# Side-chain replacements in a minibinder against succinate dehydrogenase assembly factor 2

The target is mitochondrial succinate dehydrogenase assembly factor 2 from Aedes aegypti, and the binder is a 71-residue minibinder.

Target sequence: VPSNEGNKPPTPMIDLEDKSLPIPIYKEKKNEPLQLQKSRLLYQSRKRGMLENGLLLSTFAAKHLESMDVKQTKLYDQLINMPTNDWDIFYWATGVKPTPAEYDNEIMALLKDHVKNANREKRICQPNLY

Starting binder: DEERIIRYAERRFKNLLIVLGINETKYERRVEREGDILIVYFYIPDEGYLIIFRFNKKKRIWRVEIEEIPQ

In silico complex, binder last:
């Protein structure tokens, strides 16, 4: 039975049949403190409509989000919240589709490196929040 | 319809291989039916992963999980 750091196995993710998984229209929050923004992005990285992105983004956020500066955090916020189709994020990061110029930045480069998974990490569960 | 559902599960399985960092690998596929649920299993012997796609035909909802099988 798969385990998640000594916890019970996570509940299976529910997603919809082969349809675009829309992301709500993005509106930038004015004057959001960086600490609150990072907490929101950590939550949003886990709340994806497809298991692939839930696993990729939650593990990516666990490794990188706390150390991001203000600029990097804004770029990540835009990456996971501005696209209208969650599948596109996966396809850009994995190289199936070319990355649009507006997302072709240092955060995408980090995500593409994360996708390589050179160390063969067992990305079968979302990391614990703490 | 079932054939389309199984092809979708196989596409999702290949996406999960990318997530896991697994390039080309041998795998075994098995299909089972349990009432309104179509279950598609993918077992990767070299890694010990069992990936289970459950599709509820009435609700049109997928449930997906990954298990490690002791080797």
């Amino acid at each position: 039975v798969p385990s998640n750091e000594g916890n019970k196995p996570p509940t299976p993710m529910i997603d919809l049949e082969d349809k675009s998984l829309p992301i709500p229209i993005y509106k930038e929050k004015k004057n959001e403190p960086l600490q609150l923004q990072k907490s929101r992005l950590l939550y949003q990285s886990r709340k994806r409509g497809m298991l692939e992105n839930g696993l990729l983004l939650s593990t990516f956020a666990a490794k990188h989000l706390e150390s991001m500066d203000v600029k990097q955090t804004k770029l990540y916020d835009q990456l996971i919240n501005m696209p209208t189709n969650d599948w596109d994020i996966f396809y850009w990061a994995t190289g199936v589709k070319p990355t649009p110029a507006e997302y072709d930045n240092e955060i995408m480069a980090l995500l593409k490196d994360h996708v390589k998974n050179a160390n063969r990490e067992k990305r079968i569960c979302q990391p614990n929040l703490y | 319809d079932e054939e389309r559902i199984i092809r979708y599960a196989e596409r999702r399985f290949k996406n999960l291989l990318i997530v896991l960092g697994i390039n080309e690998t041998k795998y075994e596929r098995r299909v089972e039916r349990e009432g309104d649920i179509l279950i598609v299993y993918f077992y990767i012997p070299d890694e010990g992963y069992l990936i289970i796609f459950r599709f509820n035909k009435k609700k049109r909802i997928w449930r997906v999980e990954i298990e490690e099988i002791p080797q």

The target site combines helical residues, including Leu51, Glu52, Leu55, Leu56, Trp87 and Phe90, with a loop spanning Asn117 to Ile124. The binder meets it mainly through helix 1 and strand 4, and the starting design serves as the first lead. All structures and outcomes here are computed, and none comes from an assay.

## 1. V19R/G21L/V64I

Predicted affinity following V19R/G21L/V64I turns out far lower. In the current lead, Val19 of helix 1 rests against target Glu52, Leu55, Leu56 and Phe90, Gly21 makes a backbone hydrogen bond to target Arg120, and Val64 meets target Leu51. The mutant cannot be placed reliably. Arginine plausibly suits the largely nonpolar patch poorly, although the other replacements may contribute.

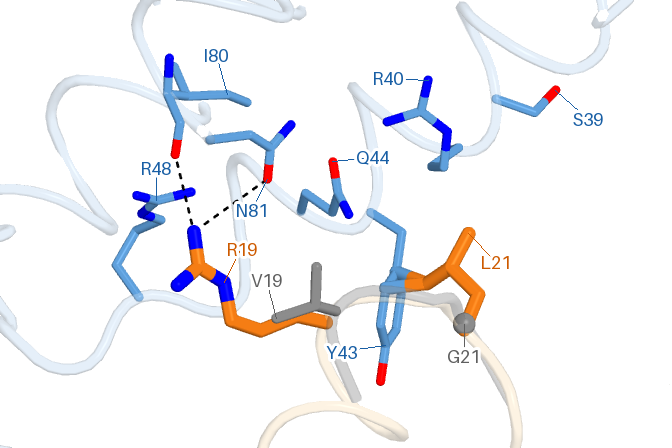
V19R and G21L near target Tyr43, Gln44 and Arg48, with the old binder overlaid on the new pose (old side chains gray, new ones orange, target residues blue). Throughout, dashed lines are the polar contacts of just the one model drawn; only those that persist from model to model count as bonds in the text.

## 2. R12H/V19F/E47Q

When R12H/V19F/E47Q is introduced, the modelled complex is far weaker. The binder loses the salt bridges from Arg12 to target Asp15 and Glu52, and from Glu47 to target Arg120. It docks differently, with His12 against target Phe90 and Tyr91. Phe19 still reaches target Leu55 and Leu56, so nonpolar contact there appears insufficient by itself.

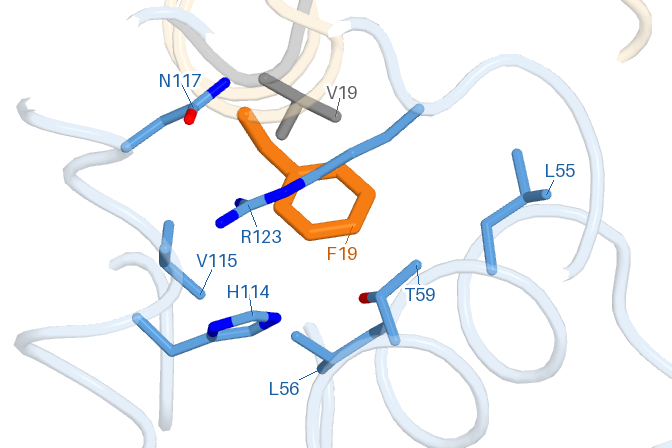
V19F in overlay, with target Leu55, Leu56, Val115 and Arg123.

## 3. R60G/I61E/V64T

The binder bearing R60G/I61E/V64T is predicted to engage the target less tightly than the current lead does. All three replacements lie in strand 4, where Thr64 keeps the contact with target Leu51. The binder shifts, however, separating its Leu16 from target Leu51 and its Val19 from target Leu55. Glycine may loosen the strand, but its effect is not isolated.

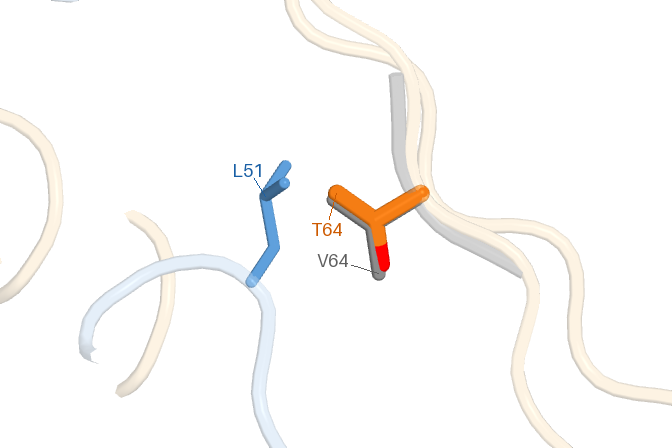
V64T in overlay, with target Leu51.

## 4. R11Q/I61V/V64A

Mutant R11Q/I61V/V64A is classed as affinity-enhancing in the prediction and becomes the current lead. Binder Ala64 still lies against target Leu51, while Gln11 and Val61 make no lasting contact. Binder Tyr8 and Asn15 now reach target Trp87, although backbone hydrogen bonds to target Asn117 disappear. The smaller alanine may let the binder settle differently, but the gain belongs to the set.

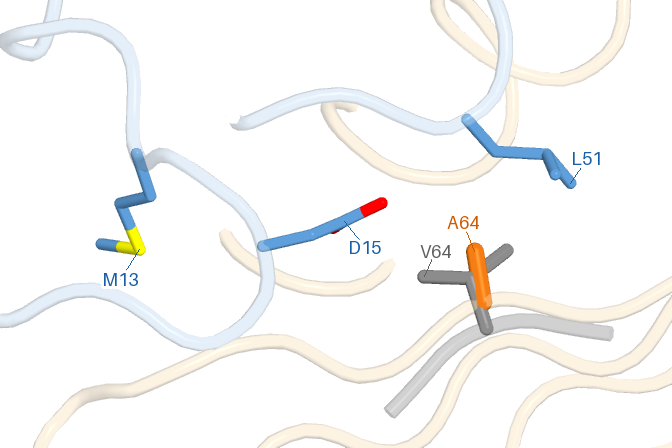
V64A with target Met13, Asp15 and Leu51.

## 5. R4L/Y8L/R63H

After R4L/Y8L/R63H, the binder is expected to show a slight loss in affinity. Leu8 cannot form the hydrogen bond that Tyr8 makes with target Trp87, and Leu4 stays out of contact. On strand 4, His63 gains contacts along target Pro10 to Met13, which apparently do not compensate.

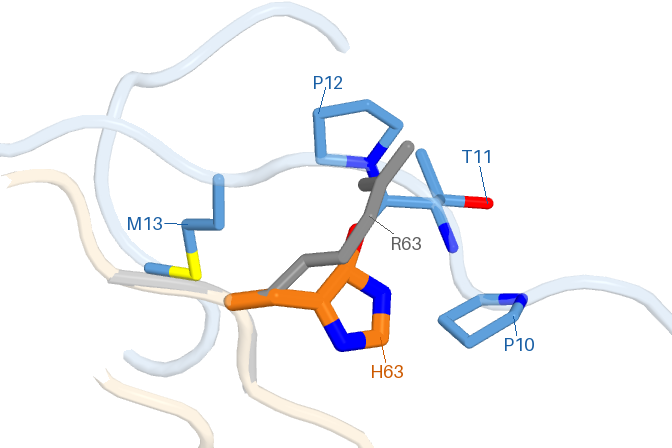
R63H in overlay, with target Pro10, Thr11, Pro12 and Met13.

## 6. V19R/A64S/I66Y

Computed affinity following V19R/A64S/I66Y is far lower. Binder Arg19 gives up valine's contacts with target Glu52 and Phe90, reaching target Asn7, Leu56 and Val115 instead. Binder Asn15 also leaves target Trp87 and Phe90. Ser64 and Tyr66 both stay on target Leu51, so displacement of helix 1 by the long, charged arginine is a plausible cause.

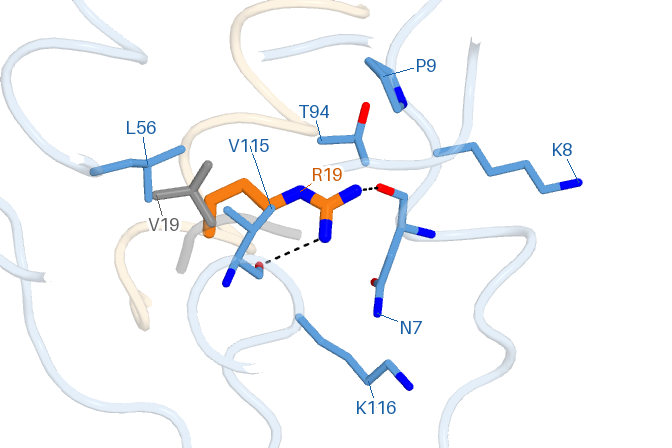
V19R with target Asn7, Leu56 and Val115.

## 7. D1G/N23K/E65S

With D1G/N23K/E65S introduced, the predicted complex is tighter, and this mutant becomes the current lead. Binder positions 1 and 23 make no stable contact, and position 65 only grazes target Leu51 before and after. A shift restores the backbone hydrogen bonds from binder Val19 and Leu20 to target Asn117. The benefit seems indirect, perhaps arising from the binder's more positive charge.

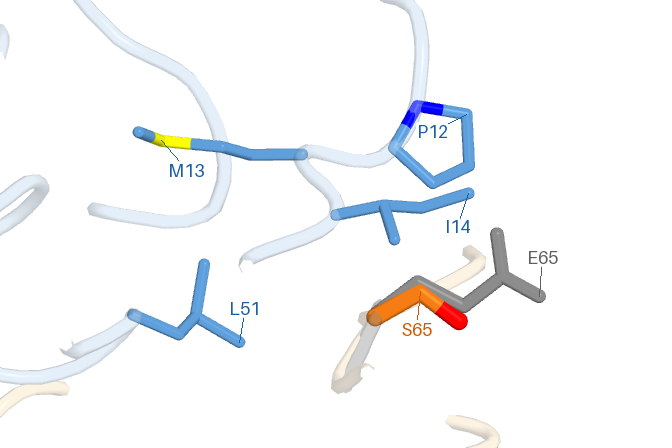
E65S with target Pro12, Met13, Ile14 and Leu51.

## 8. K26P/I44V/K58R

The binder bearing K26P/I44V/K58R is modelled to engage the target about as tightly as the current lead, which is retained. These loop and strand 2 positions lie off the interface in both designs. Binder Tyr8 trades its hydrogen bond to target Trp87 for contact with target Pro9 and Pro10, with no evident net effect.

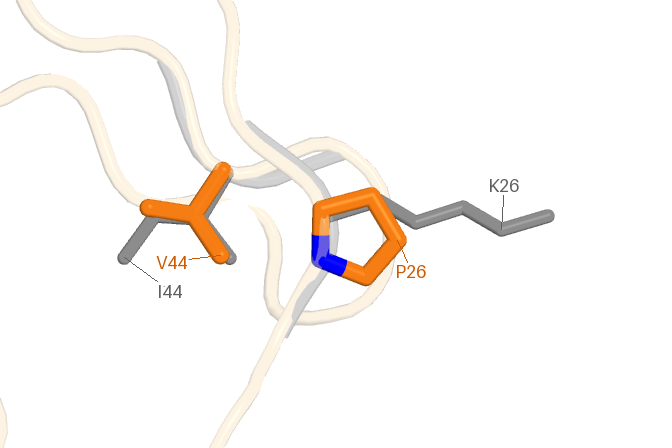
K26P and I44V in overlay, with no target residue near enough to draw.

## 9. I18Y/G21D/A64F

Mutant I18Y/G21D/A64F is predicted to be strongly affinity-reducing. In the current lead, Ile18 brushes target Thr94 and Val115, Gly21 bonds through its backbone to target Arg120, and Ala64 sits against target Leu51. Each replacement adds bulk, so crowding is a reasonable inference, but no dependable bound arrangement emerges to confirm it.

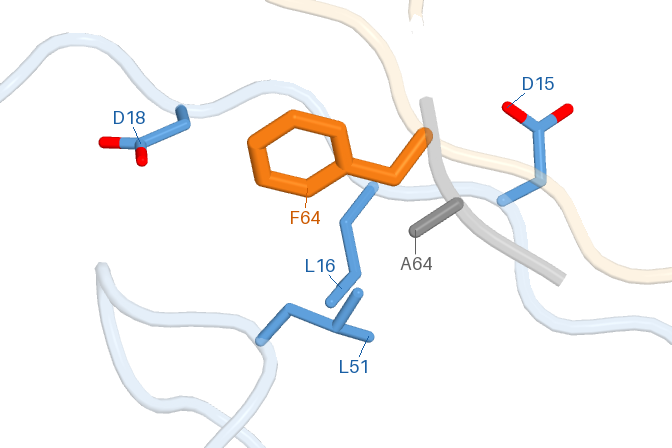
A64F with target Asp15, Leu16, Asp18 and Leu51.

## 10. Y8K/E67F/E68S

After Y8K/E67F/E68S, the binder shows a computed loss in affinity. Lys8 lacks the hydrogen bond to target Trp87, and Ser68 cannot keep glutamate's salt bridge to target Lys122. Binder Phe67 gains contact with target Pro10 to Pro12, while Leu16 and Val19 move off target Glu52. The new packing seems a poor exchange for these interactions.

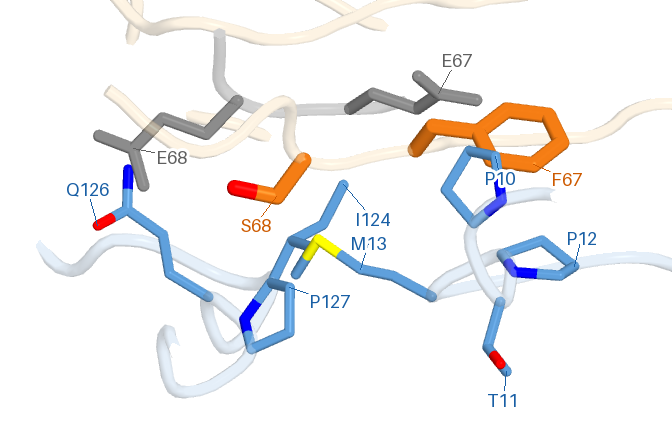
E68S and E67F with target Pro10 to Met13, Gln126 and Pro127.

## 11. I44V/F53V/K58R

Predicted affinity following I44V/F53V/K58R turns out higher, making this mutant the current lead. None of these positions steadily touches the target. Helix 1 nevertheless resettles: Asn15 hydrogen-bonds to target Glu52, Val19 moves from target Phe90 onto Leu55 and Leu56, and Tyr8 loses its bond to target Trp87. Mutant 8 shares I44V and K58R, so either F53V helps, perhaps by repacking the binder, or K26P masked a benefit there.

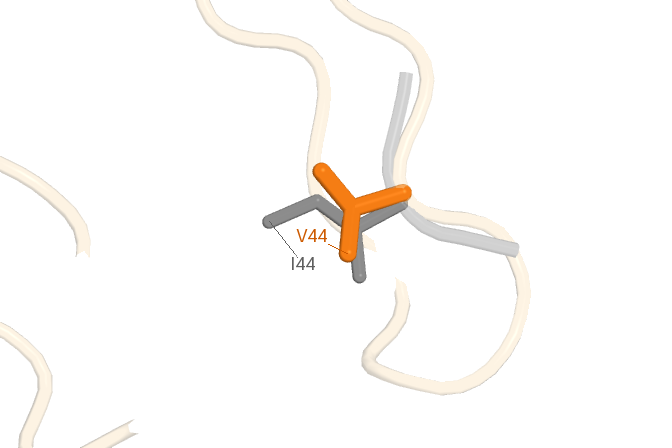
I44V in overlay, with no target residue near enough to draw.

## 12. Y8F/R60N/I66V

When Y8F/R60N/I66V is introduced, the modelled complex is weaker. Whereas binder Tyr8 only skims target Trp87, Phe8 lies against it and against target Pro9, Pro10 and Met13. Binder Asn60 reaches target Pro12, and the shorter Val66 stays on target Ile124. Since contacts are added, they do not explain the loss.

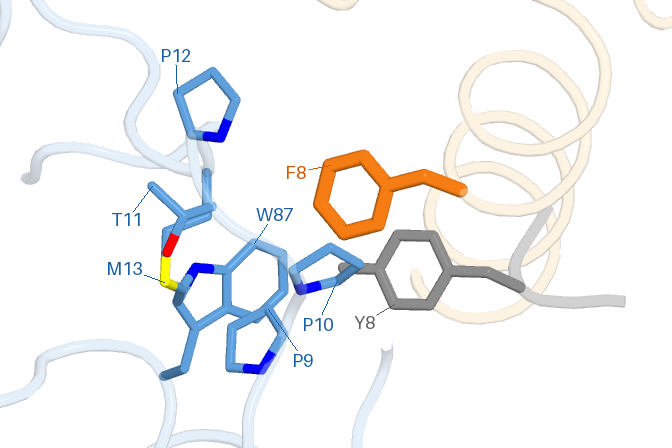
Y8F with target Pro9, Pro10, Met13 and Trp87.

## 13. Y8M/L16K/V19T

The binder bearing Y8M/L16K/V19T is expected to engage the target far less tightly than the current lead does. Before replacement, binder Leu16 and Val19 together cover target Leu51, Glu52, Leu55 and Leu56, while Tyr8 is peripheral. The mutant has no reliable placement. Burying a charge and a hydroxyl against the target's leucines is probably costly, even with its Glu52 nearby.

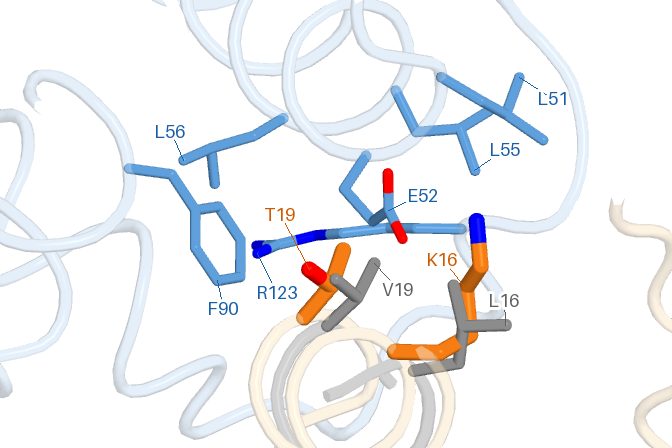
V19T and L16K with target Leu51, Glu52, Leu55 and Leu56.

## 14. E47Q/F55L/E68Q

Mutant E47Q/F55L/E68Q is classed as roughly affinity-neutral in the prediction and is not carried forward. Binder Gln47 replaces a salt bridge to target Arg120 with a hydrogen bond, and Gln68 touches target Lys122 without pairing charges. These salt bridges may be dispensable, or new contacts, such as binder Leu55 with target Met13, may offset their loss.

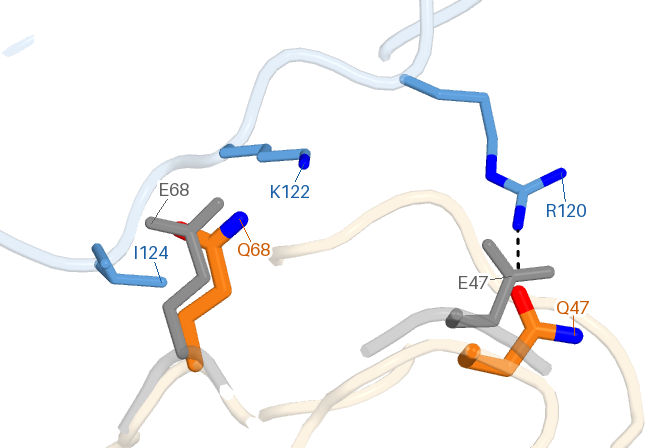
E68Q and E47Q with target Arg120, Lys122 and Ile124.

## 15. Y8F/V40I/R60G

After Y8F/V40I/R60G, the binder is predicted to lose affinity relative to the current lead. Phe8 again meets target Pro9, Met13 and Trp87, Ile40 remains off the interface, and Gly60 lightly contacts target Pro12 to Ile14. The contacts offer no clear cause. As in mutant 12, Y8F accompanies removal of binder Arg60, and either could be responsible.

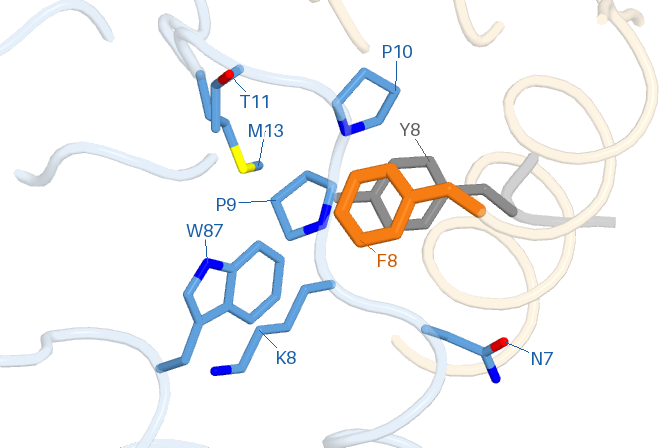
Y8F with target Asn7 to Thr11, Met13 and Trp87.

## 16. R60N/A64T/S65T

Modelled affinity following R60N/A64T/S65T is lower. Binder Asn60 gains a hydrogen bond to the backbone of target Met13, and positions 64 and 65 keep their previous relation to target Leu51. However, binder Tyr49 loses its packing against target Ile124, as does Glu68 against target Lys122. The altered strand may hold the sheet less snugly against that loop.

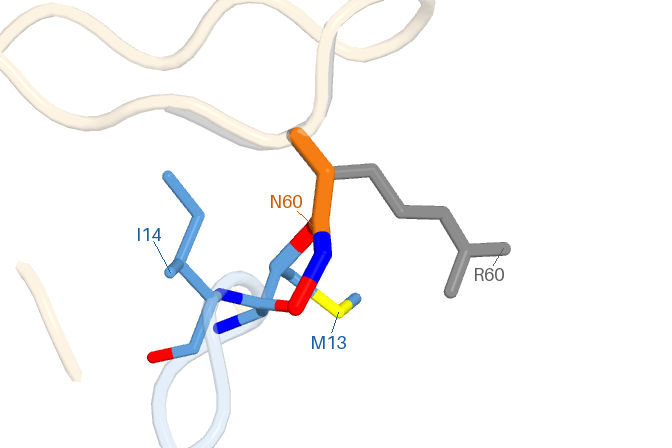
R60N in overlay, with target Met13 and Ile14.

## 17. V19N/F55I/E68Y

When V19N/F55I/E68Y is introduced, the predicted complex is far weaker, with no well-defined binding mode. Asn19 puts a polar amide where valine meets target Leu55 and Leu56, and Tyr68 removes the charge that pairs with target Lys122. Binder Phe55 has no stable contact to lose. Mutant 14 tolerates other replacements at positions 55 and 68, making V19N the likeliest cause.

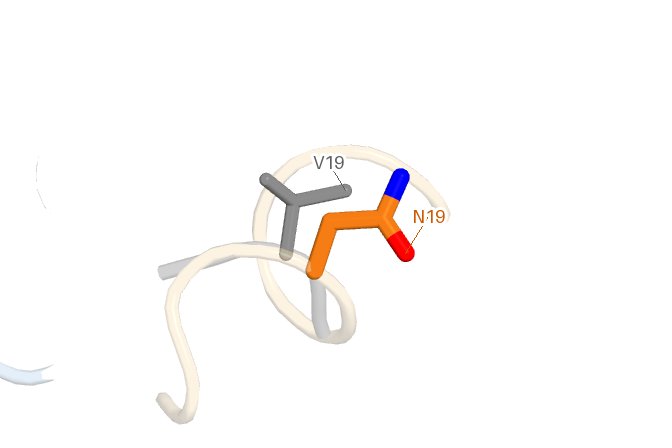
V19N in overlay, with no target residue near enough to draw.

## The best design and the target's preferences

Mutant 11 is the best design, with a confidently modelled interface and far better predicted binding than the start. It accumulates R11Q/I61V/V64A, D1G/N23K/E65S and I44V/F53V/K58R.

Final binder: GEERIIRYAEQRFKNLLIVLGIKETKYERRVEREGDILIVYFYVPDEGYLIIVRFNKRKRVWRASIEEIPQ

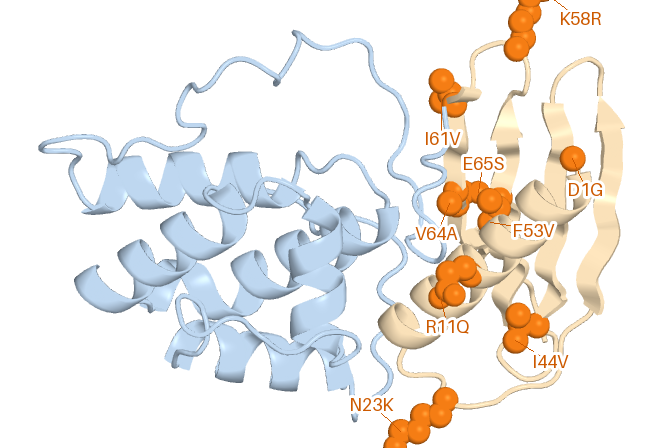
The final complex, with the target pale blue, the binder pale orange and side chains that differ from the start as orange spheres.

The predictions favor a helix 1 that lays nonpolar Leu16 and compact Val19 across target Leu51, Leu55 and Leu56, while charged Arg12 and polar Asn15 bond to target Glu52. The backbone at binder positions 19 and 20 holds target Asn117. On the binder's sheet, they favor a small Ala64 against target Leu51, and hydrophobic Tyr49 and Ile66 against target Ile124. Binder Glu47 and Glu68 pair with target Arg120 and Lys122, although glutamine appears tolerable at both.

The predictions most consistently disfavor charged, polar or bulky replacements of binder Val19. Mutants replacing binder Tyr8 or Arg60 also fare worse, although none of these replacements is tested alone. Added contact with the target's N-terminal stretch brings no dependable benefit. The favored sets instead preserve the central helix side chains and mostly alter positions outside the interface, apparently improving how the binder sits.